# Sequence Changes in a Nanobody Against a Nucleotidyl Transferase Domain Protein

The target was the polymerase nucleotidyl transferase domain-containing protein from Burkholderiaceae.

Target sequence: MRPSEALARHRVEVLRILDAAGVQSVRVFGSVARGEDTEESDLDLWIDAPPGFTLLDLGRLIADLKELLGVPVDIGTGFRTQRIADDVARDAKPLRVWLASMADGEGNAT

Starting nanobody, numbered sequentially along the chain and used as the first parent sequence: QVQLVESGGGLVQAGGSLRLSCAASGSLGSIYLMGWYRQAPGKERELVAAISSTGTITYYADSVKGRFTISRDNAKNTVYLQMNSLKPEDTAVYYCAAFLFSTKEEYWGQGTQVTVSS

Here is the predicted structure of the unmutated complex.
Amino acid sequence: MRPSEALARHRVEVLRILDAAGVQSVRVFGSVARGEDTEESDLDLWIDAPPGFTLLDLGRLIADLKELLGVPVDIGTGFRTQRIADDVARDAKPLRVWLASMADGEGNAT
Amino acid sequence: QVQLVESGGGLVQAGGSLRLSCAASGSLGSIYLMGWYRQAPGKERELVAAISSTGTITYYADSVKGRFTISRDNAKNTVYLQMNSLKPEDTAVYYCAAFLFSTKEEYWGQGTQVTVSS
Repeated sequence: MRPSEALARHRVEVLRILDAAGVQSVRVFGSVARGEDTEESDLDLWIDAPPGFTLLDLGRLIADLKELLGVPVDIGTGFRTQRIADDVARDAKPLRVWLASMADGEGNAT
Repeated sequence: QVQLVESGGGLVQAGGSLRLSCAASGSLGSIYLMGWYRQAPGKERELVAAISSTGTITYYADSVKGRFTISRDNAKNTVYLQMNSLKPEDTAVYYCAAFLFSTKEEYWGQGTQVTVSS
């Protein structure tokens, strides 16, 4: 199952997990945000870390999402390369906006 | 079950560099994240950097962005913190930590002292 399909299928519980973790600013980026993901793709999320955010908080969030979605999940707040920074700036969409567009897009023809 | 051993700390002049290492041993198959905390005297412990088992860098503190780089060597089960352009404010005990998927708990090393002199 592609990460985009898993994310859309489990949208209600994904949002519950993120809310329970206290993470308000969540964006999707990378291949999922571009509509180019495959069954080998990760789900790439970008968050703003709240004050006092710990490795435990991050690990539990990633683990819970991975278990729910059955796909690899990467959560980032920093840049390893300029390419990753450019991808986030270009692609990143608020998760709630992305989820709403997936629900609307299936039924709408131009 | 998981043991974390830090090394590479020491005394260094401001503007200098250090490389910390953290070797993991024991029941390693469930380690999902590794990272570094630091605690300066009289301050709370803070997360500095984190990296996933796939090599994704998942966190840097704002105070270290552009100066510190986290990396890992999966063959050695070792995580590194390359610390460049060191400042006296970076003086702290640095702790390696790991998050295990199987337990959903955090595990800690004993720490290594980094002292940056002006």

All structures and outcomes below were computed: they reflect the predicted quality of the interface, and no experiment stands behind them.

## Round 1: S52R, T58V and F99Y

This round combined S52R and T58V in CDR2 with F99Y in CDR3. The variant scored level with the parent sequence, which was kept. Binder S52 had made only slight contact with target D74; R52 formed a salt bridge with D74 and a hydrogen bond to the backbone of V73. V58 kept its backbone pairing with target T77, and Y99 stayed against L55, L56 and G59 but left R60. Elsewhere, binder T56 lost its hydrogen bond to D74, and K104 lost its salt bridge with D64. These losses may have offset the new arginine contacts.

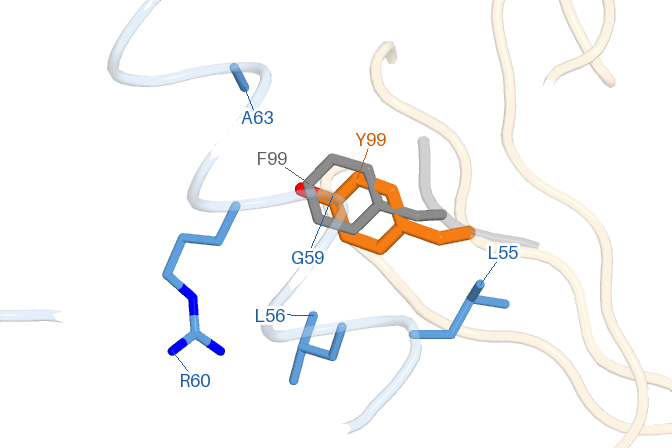
Close-up of F99Y, with the old side chain in gray, the new one in orange and target residues L55, L56, G59, R60 and A63 in blue. These views use one predicted model apiece and draw its polar contacts as dashes; the discussion ignores those that don't recur across predictions.

## Round 2: F101W and K104H

Both changes fell in CDR3: F101W and K104H. The pair scored far below the parent sequence and was dropped. In the parent, binder F101 packed against target A63, while K104 formed salt bridges with D64 and E67 and a backbone hydrogen bond to R60. The variant could not be placed reliably on the target, so its new contacts are unknown. Histidine is usually less positively charged than lysine, which may have weakened the pairing with the acidic residues, but the larger tryptophan could equally have been at fault.

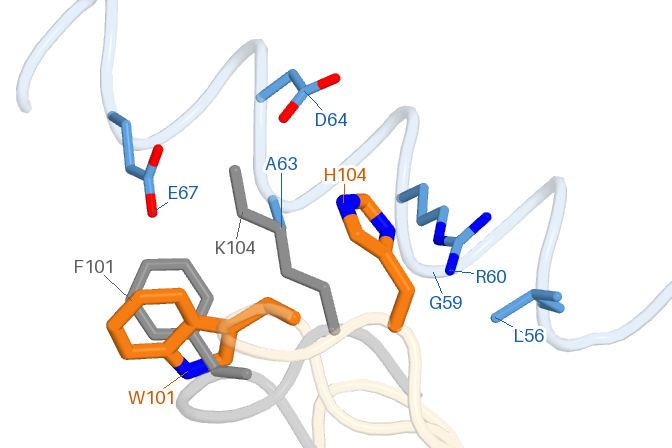
Close-up of K104H and F101W, the variant laid onto the earlier design's pose, with target residues L56, G59, R60, A63, D64 and E67.

## Round 3: I57M, F99Y and E105R

I57M in CDR2 was joined by F99Y and E105R in CDR3. The variant scored above the parent sequence and replaced it, so all three changes were carried forward. Binder I57 had only grazed target I75 and G76, whereas M57 packed against F29, D74, I75, G76 and F79. Y99 held on to L55, L56 and G59. E105 gave up a salt bridge with R60, and R105 found no steady partner; K104 also lost its salt bridges with D64 and E67. The longer methionine side chain probably helped by filling more of this pocket, though the round did not separate the three changes.

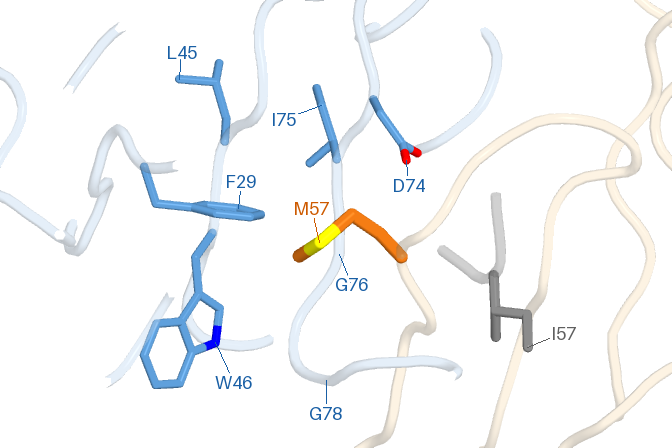
Close-up of I57M with target residues F29, L45, W46, D74, I75, G76 and G78.

## Round 4: T58V and Y99E

T58V in CDR2 was paired with Y99E in CDR3. The variant scored far below the parent sequence, which was kept. Binder T58 had paired through its backbone with target T77 and G78, and its side chain had hydrogen-bonded to the backbone of G78. Y99 had packed against L55, L56 and G59. No dependable pose was predicted for the variant. Glutamate puts a negative charge where an aromatic ring had met two leucines, which is a likely source of trouble, although T58V was not tested separately.

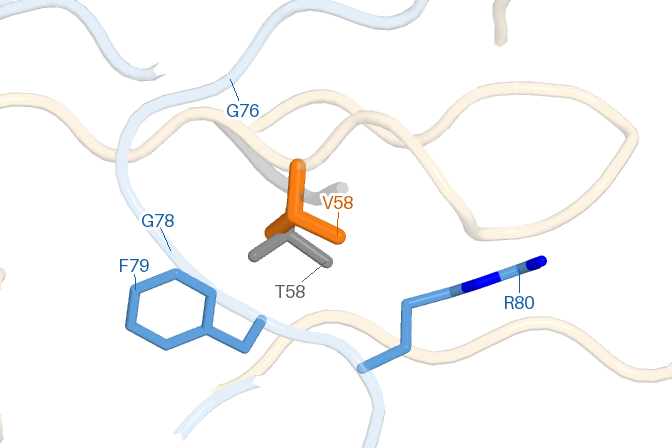
Close-up of T58V, the variant laid onto the earlier design's pose, with target residues G76, G78, F79 and R80.

## Round 5: M57I and K104E

M57I reversed an earlier change in CDR2, and K104E altered CDR3. Together they scored below the parent sequence and were not kept. Binder M57 had packed against target F29, D74, I75, G76 and F79; I57 made only slight contact with G76. Position 104 touched L56 lightly both before and after. Binder T58 also lost its hydrogen bond to the backbone of G78, and Y59 its packing on L58. The shorter isoleucine probably left the pocket underfilled, but the charge reversal at 104 may have contributed.

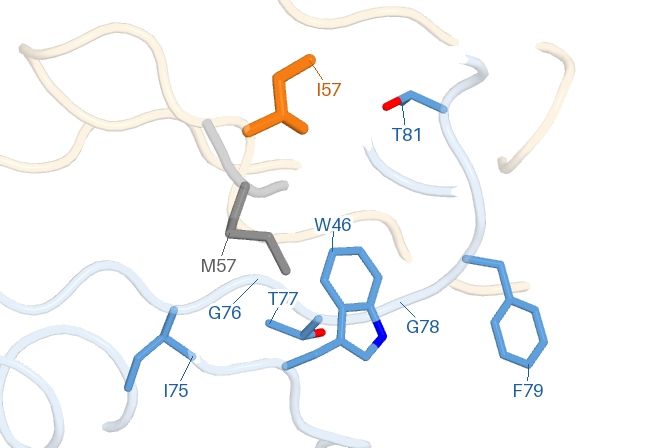
Close-up of M57I with target residues W46, I75, G76, T77, G78, F79 and T81.

## Round 6: S52R

The only change was S52R, in CDR2. It scored above the parent sequence and was carried forward. Binder S52 had offered a backbone hydrogen bond to target R80. R52 instead formed salt bridges with D42 and D74, packed on D74 and hydrogen-bonded to the backbone of V73. Binder M57 also gained packing on D44 and L45. A positive side chain facing two acidic residues is a plausible reason for the gain, and here no other change shared the credit.

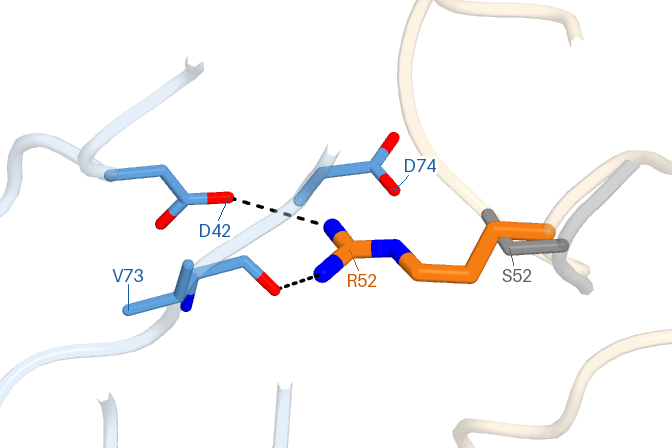
Close-up of S52R with target residues D42, V73 and D74.

## Round 7: T58K, A98W and Y99Q

T58K in CDR2 came with A98W and Y99Q in CDR3. The variant scored far below the parent sequence and was set aside. Before the changes, binder T58 paired with the backbone of target T77 and G78 and packed on R80, A98 lightly touched L55, and Y99 packed against L55, L56 and G59. None of this could be confirmed afterward, because the predicted pose was unreliable. Lysine beside the like-charged R80 may have been unfavorable, but the three changes cannot be told apart.

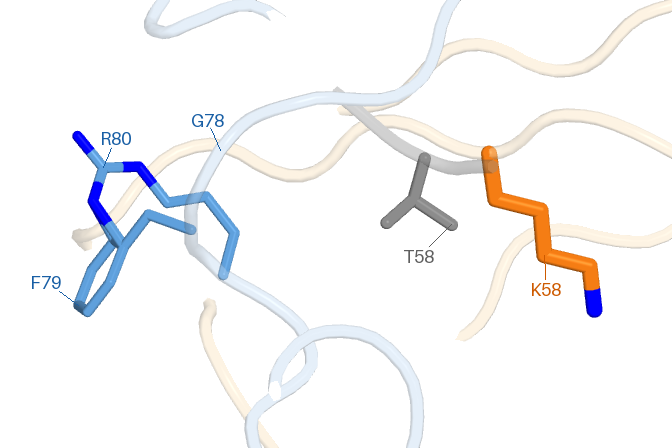
Close-up of T58K with target residues G78, F79 and R80.

## Round 8: M57Y, A98Y and E106W

This round made M57Y in CDR2 and A98Y and E106W in CDR3. The result scored far below the parent sequence, which stayed in place. Binder M57 had been packed among target F29, D44, L45, W46, D74, I75, G76 and F79, while A98 and E106 made only light contacts around L55 and L56. The model gave no trustworthy placement for the variant. All three replacements were bulky aromatics, so crowding is a reasonable suspicion, at a site that cannot be identified.

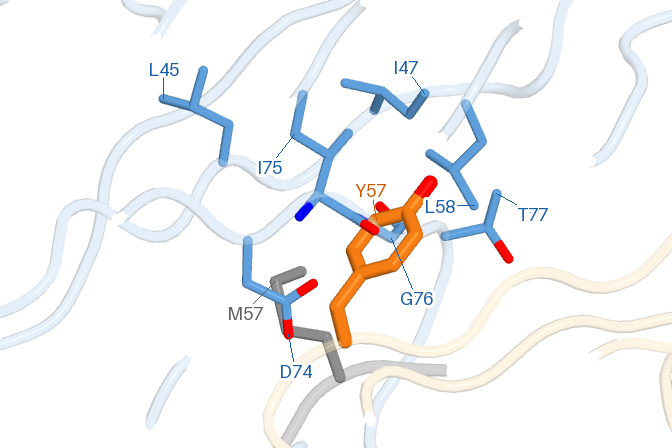
Close-up of M57Y, the variant laid onto the earlier design's pose, with target residues L45, I47, L58, D74, I75, G76 and T77.

## Round 9: T58W and A97F

T58W in CDR2 was combined with A97F in CDR3. The pair scored far below the parent sequence and was discarded. Binder T58 had paired with the backbone of target T77 and G78, with its side chain hydrogen-bonded to the backbone of G78 and F79; A97 had only brushed L55. The variant's pose was too uncertain to read. Both changes replaced a small side chain with a large aromatic one, which may have been too much for a close-fitting interface.

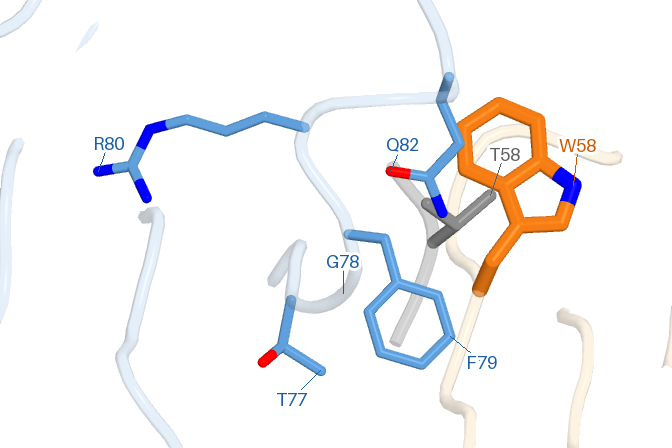
Close-up of T58W with target residues T77, G78, F79, R80 and Q82.

## Round 10: Y99F

Y99F, in CDR3, was tested alone. It scored level with the parent sequence, so Y99 was kept. Binder F99 packed against target L55, L56 and G59 as Y99 had, and also reached R60, while E106 gained packing on L56. The shared aromatic ring appears to matter more here than tyrosine's hydroxyl group.

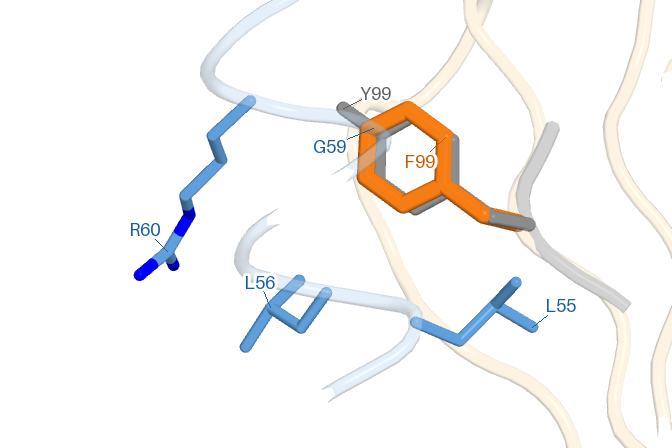
Close-up of Y99F with target residues L55, L56, G59 and R60.

## Round 11: L33E, T56V and Y99F

L33E in CDR1, T56V in CDR2 and Y99F in CDR3 were introduced together. The variant scored far below the parent sequence and was rejected. Binder L33 had packed against target L55, L58 and I62, and T56 had paired with the backbone of R80 and packed on I84. No dependable pose emerged for the variant. Y99F had been neutral alone, so suspicion falls on the other two, particularly the charged glutamate placed among nonpolar target residues.

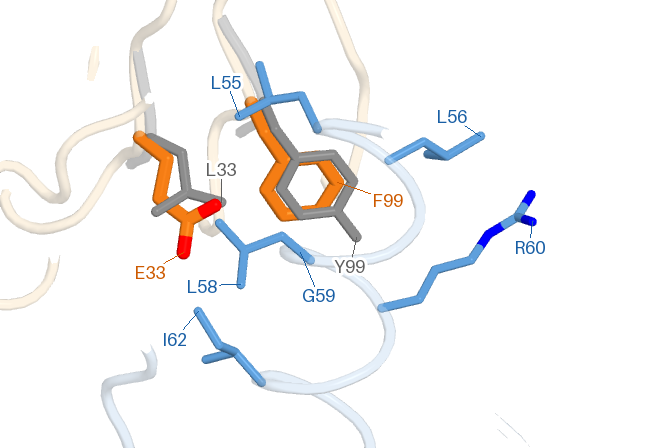
Close-up of L33E and Y99F, the variant laid onto the earlier design's pose, with target residues L55, L56, L58, G59, R60 and I62.

## Round 12: M57Q, F101M and K104Y

M57Q in CDR2 accompanied F101M and K104Y in CDR3. The variant scored far below the parent sequence and went no further. Binder Q57 stayed against target F29, D74, I75, G76 and F79 and hydrogen-bonded to the backbone of L45, D74 and G76, but no longer packed on D44 or W46. M101 kept F101's contacts with G59, I62 and A63, and Y104 gained A63. Binder L33 lost I62, and R52 its packing on D74. These modest losses do not explain so large a drop.

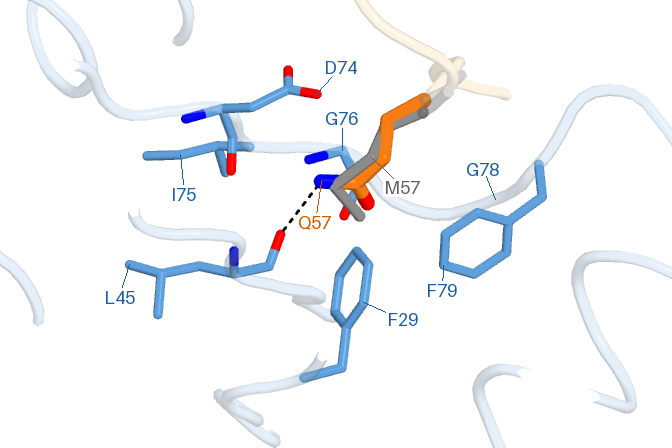
Close-up of M57Q with target residues F29, L45, D74, I75, G76, G78 and F79.

## Round 13: M57I and Y99F

M57I in CDR2 was made with Y99F in CDR3. The pair scored far below the parent sequence, which was retained. Binder I57 made only slight contact with target G76, losing the broad packing of M57, while F99 kept L55, L56 and G59. The whole pose shifted: T56 lost its backbone pairing with R80, and T58 lost its pairing with G78. Because Y99F had been neutral alone, the shorter isoleucine is the likelier cause.

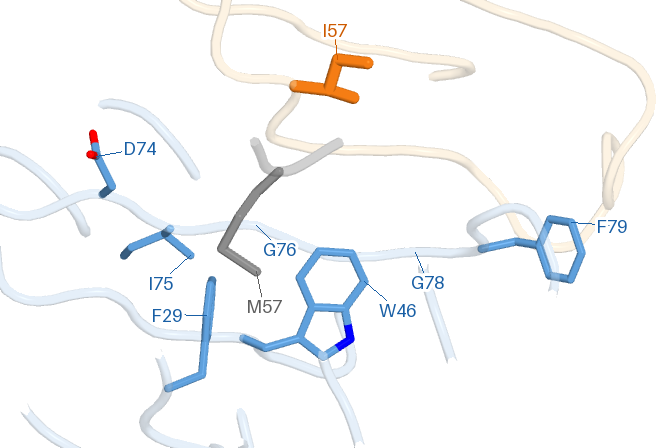
Close-up of M57I with target residues F29, W46, D74, I75, G76, G78 and F79.

## Round 14: M57Y, T58W and F101H

M57Y and T58W were neighbors in CDR2, and F101H lay in CDR3. The combination scored far below the parent sequence and was abandoned. Binder M57 had filled the pocket around target F29, W46 and F79, T58 had paired with the T77 and G78 backbone, and F101 had packed against G59, I62 and A63. No reliable pose was available for comparison. Adjacent bulky aromatics may have crowded this edge, but the more polar histidine at 101 remains another possible cause.

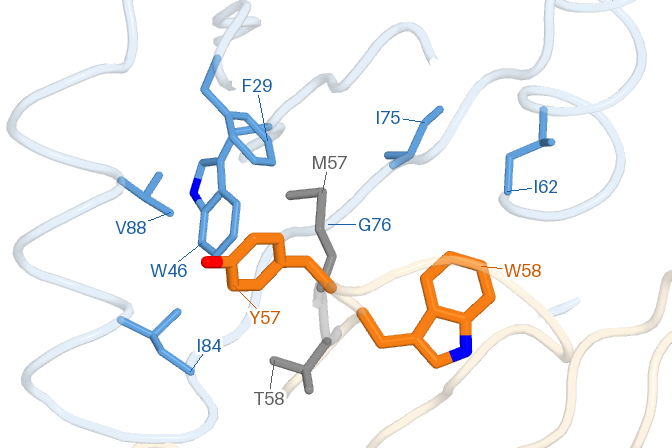
Close-up of M57Y and T58W with target residues F29, W46, I62, I75, G76, I84 and V88.

## Round 15: L33A and R52S

L33A in CDR1 was coupled with R52S, which reversed an earlier change in CDR2. The variant scored far below the parent sequence and was dropped. Binder L33 had packed on target L55, L58 and I62, and R52 had formed salt bridges with D42 and D74. The variant had no pose clear enough to interpret. The changes removed nonpolar bulk at one site and positive charge at the other, so either loss, or both, could be responsible.

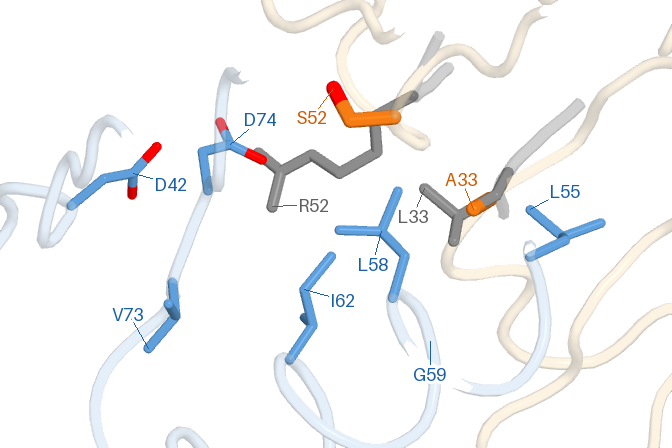
Close-up of L33A and R52S with target residues D42, L55, L58, G59, I62, V73 and D74.

## Round 16: T58V and A98S

T58V in CDR2 was made with A98S in CDR3. The pair scored above the parent sequence and replaced it. Binder V58 kept the backbone pairing with target T77 and G78; it lost the side-chain hydrogen bonds to the backbone of G78 and F79 but packed on G78, F79 and R80. S98 touched L55 as lightly as A98 had. Binder T56 gained a hydrogen bond to D44 and a backbone one to D74. Valine's nonpolar side chain may suit the packing here, though A98S was never tested apart from it.

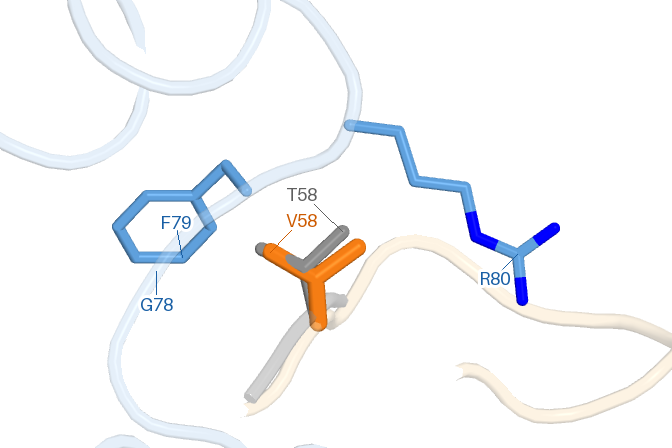
Close-up of T58V with target residues G78, F79 and R80.

## The best sequence

The variant from Round 16 was the best overall and scored far above the starting nanobody. It carried S52R, I57M, T58V, A98S, F99Y and E105R.

Final sequence: QVQLVESGGGLVQAGGSLRLSCAASGSLGSIYLMGWYRQAPGKERELVAAIRSTGTMVYYADSVKGRFTISRDNAKNTVYLQMNSLKPEDTAVYYCASYLFSTKREYWGQGTQVTVSS

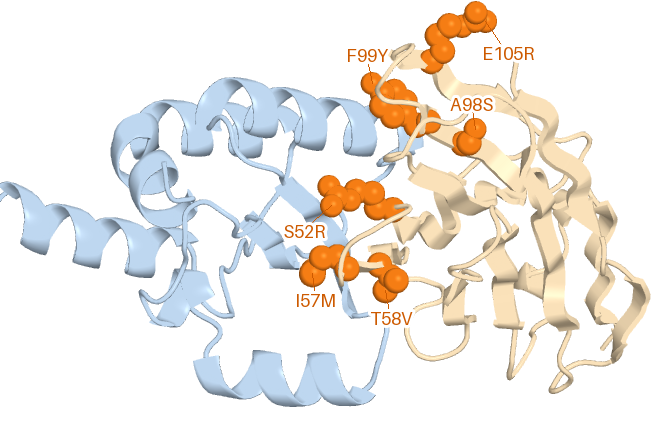
The whole final complex, with the target in pale blue, the binder in pale orange and the side chains that differ from the start as orange spheres.

## What this target wants from a binder

The predictions favor a positive side chain at binder position 52, facing target D42 and D74; S52R is the best-supported lesson because it succeeded alone. At 57 they favor methionine, long and nonpolar, in the pocket lined by F29, W46, I75 and F79. Isoleucine fell short twice, while glutamine and tyrosine appeared only in losing combinations.

Position 58 should preserve the backbone pairing with T77 and G78. Threonine and valine both allow this, with valine in the best sequence, whereas lysine and tryptophan are best avoided, with the caution that neither was tested alone. At 99, an aromatic ring suits L55, L56 and G59: tyrosine and phenylalanine were interchangeable, while glutamate and glutamine came only with failures.

Leucine at 33 and phenylalanine at 101 are sensible to keep against the nonpolar helix surface, although their replacements were always tested in company. The same doubt covers large aromatics at 97, 98 and 106, which the predictions give no reason to favor. The roles of 104 and 105 remain unresolved.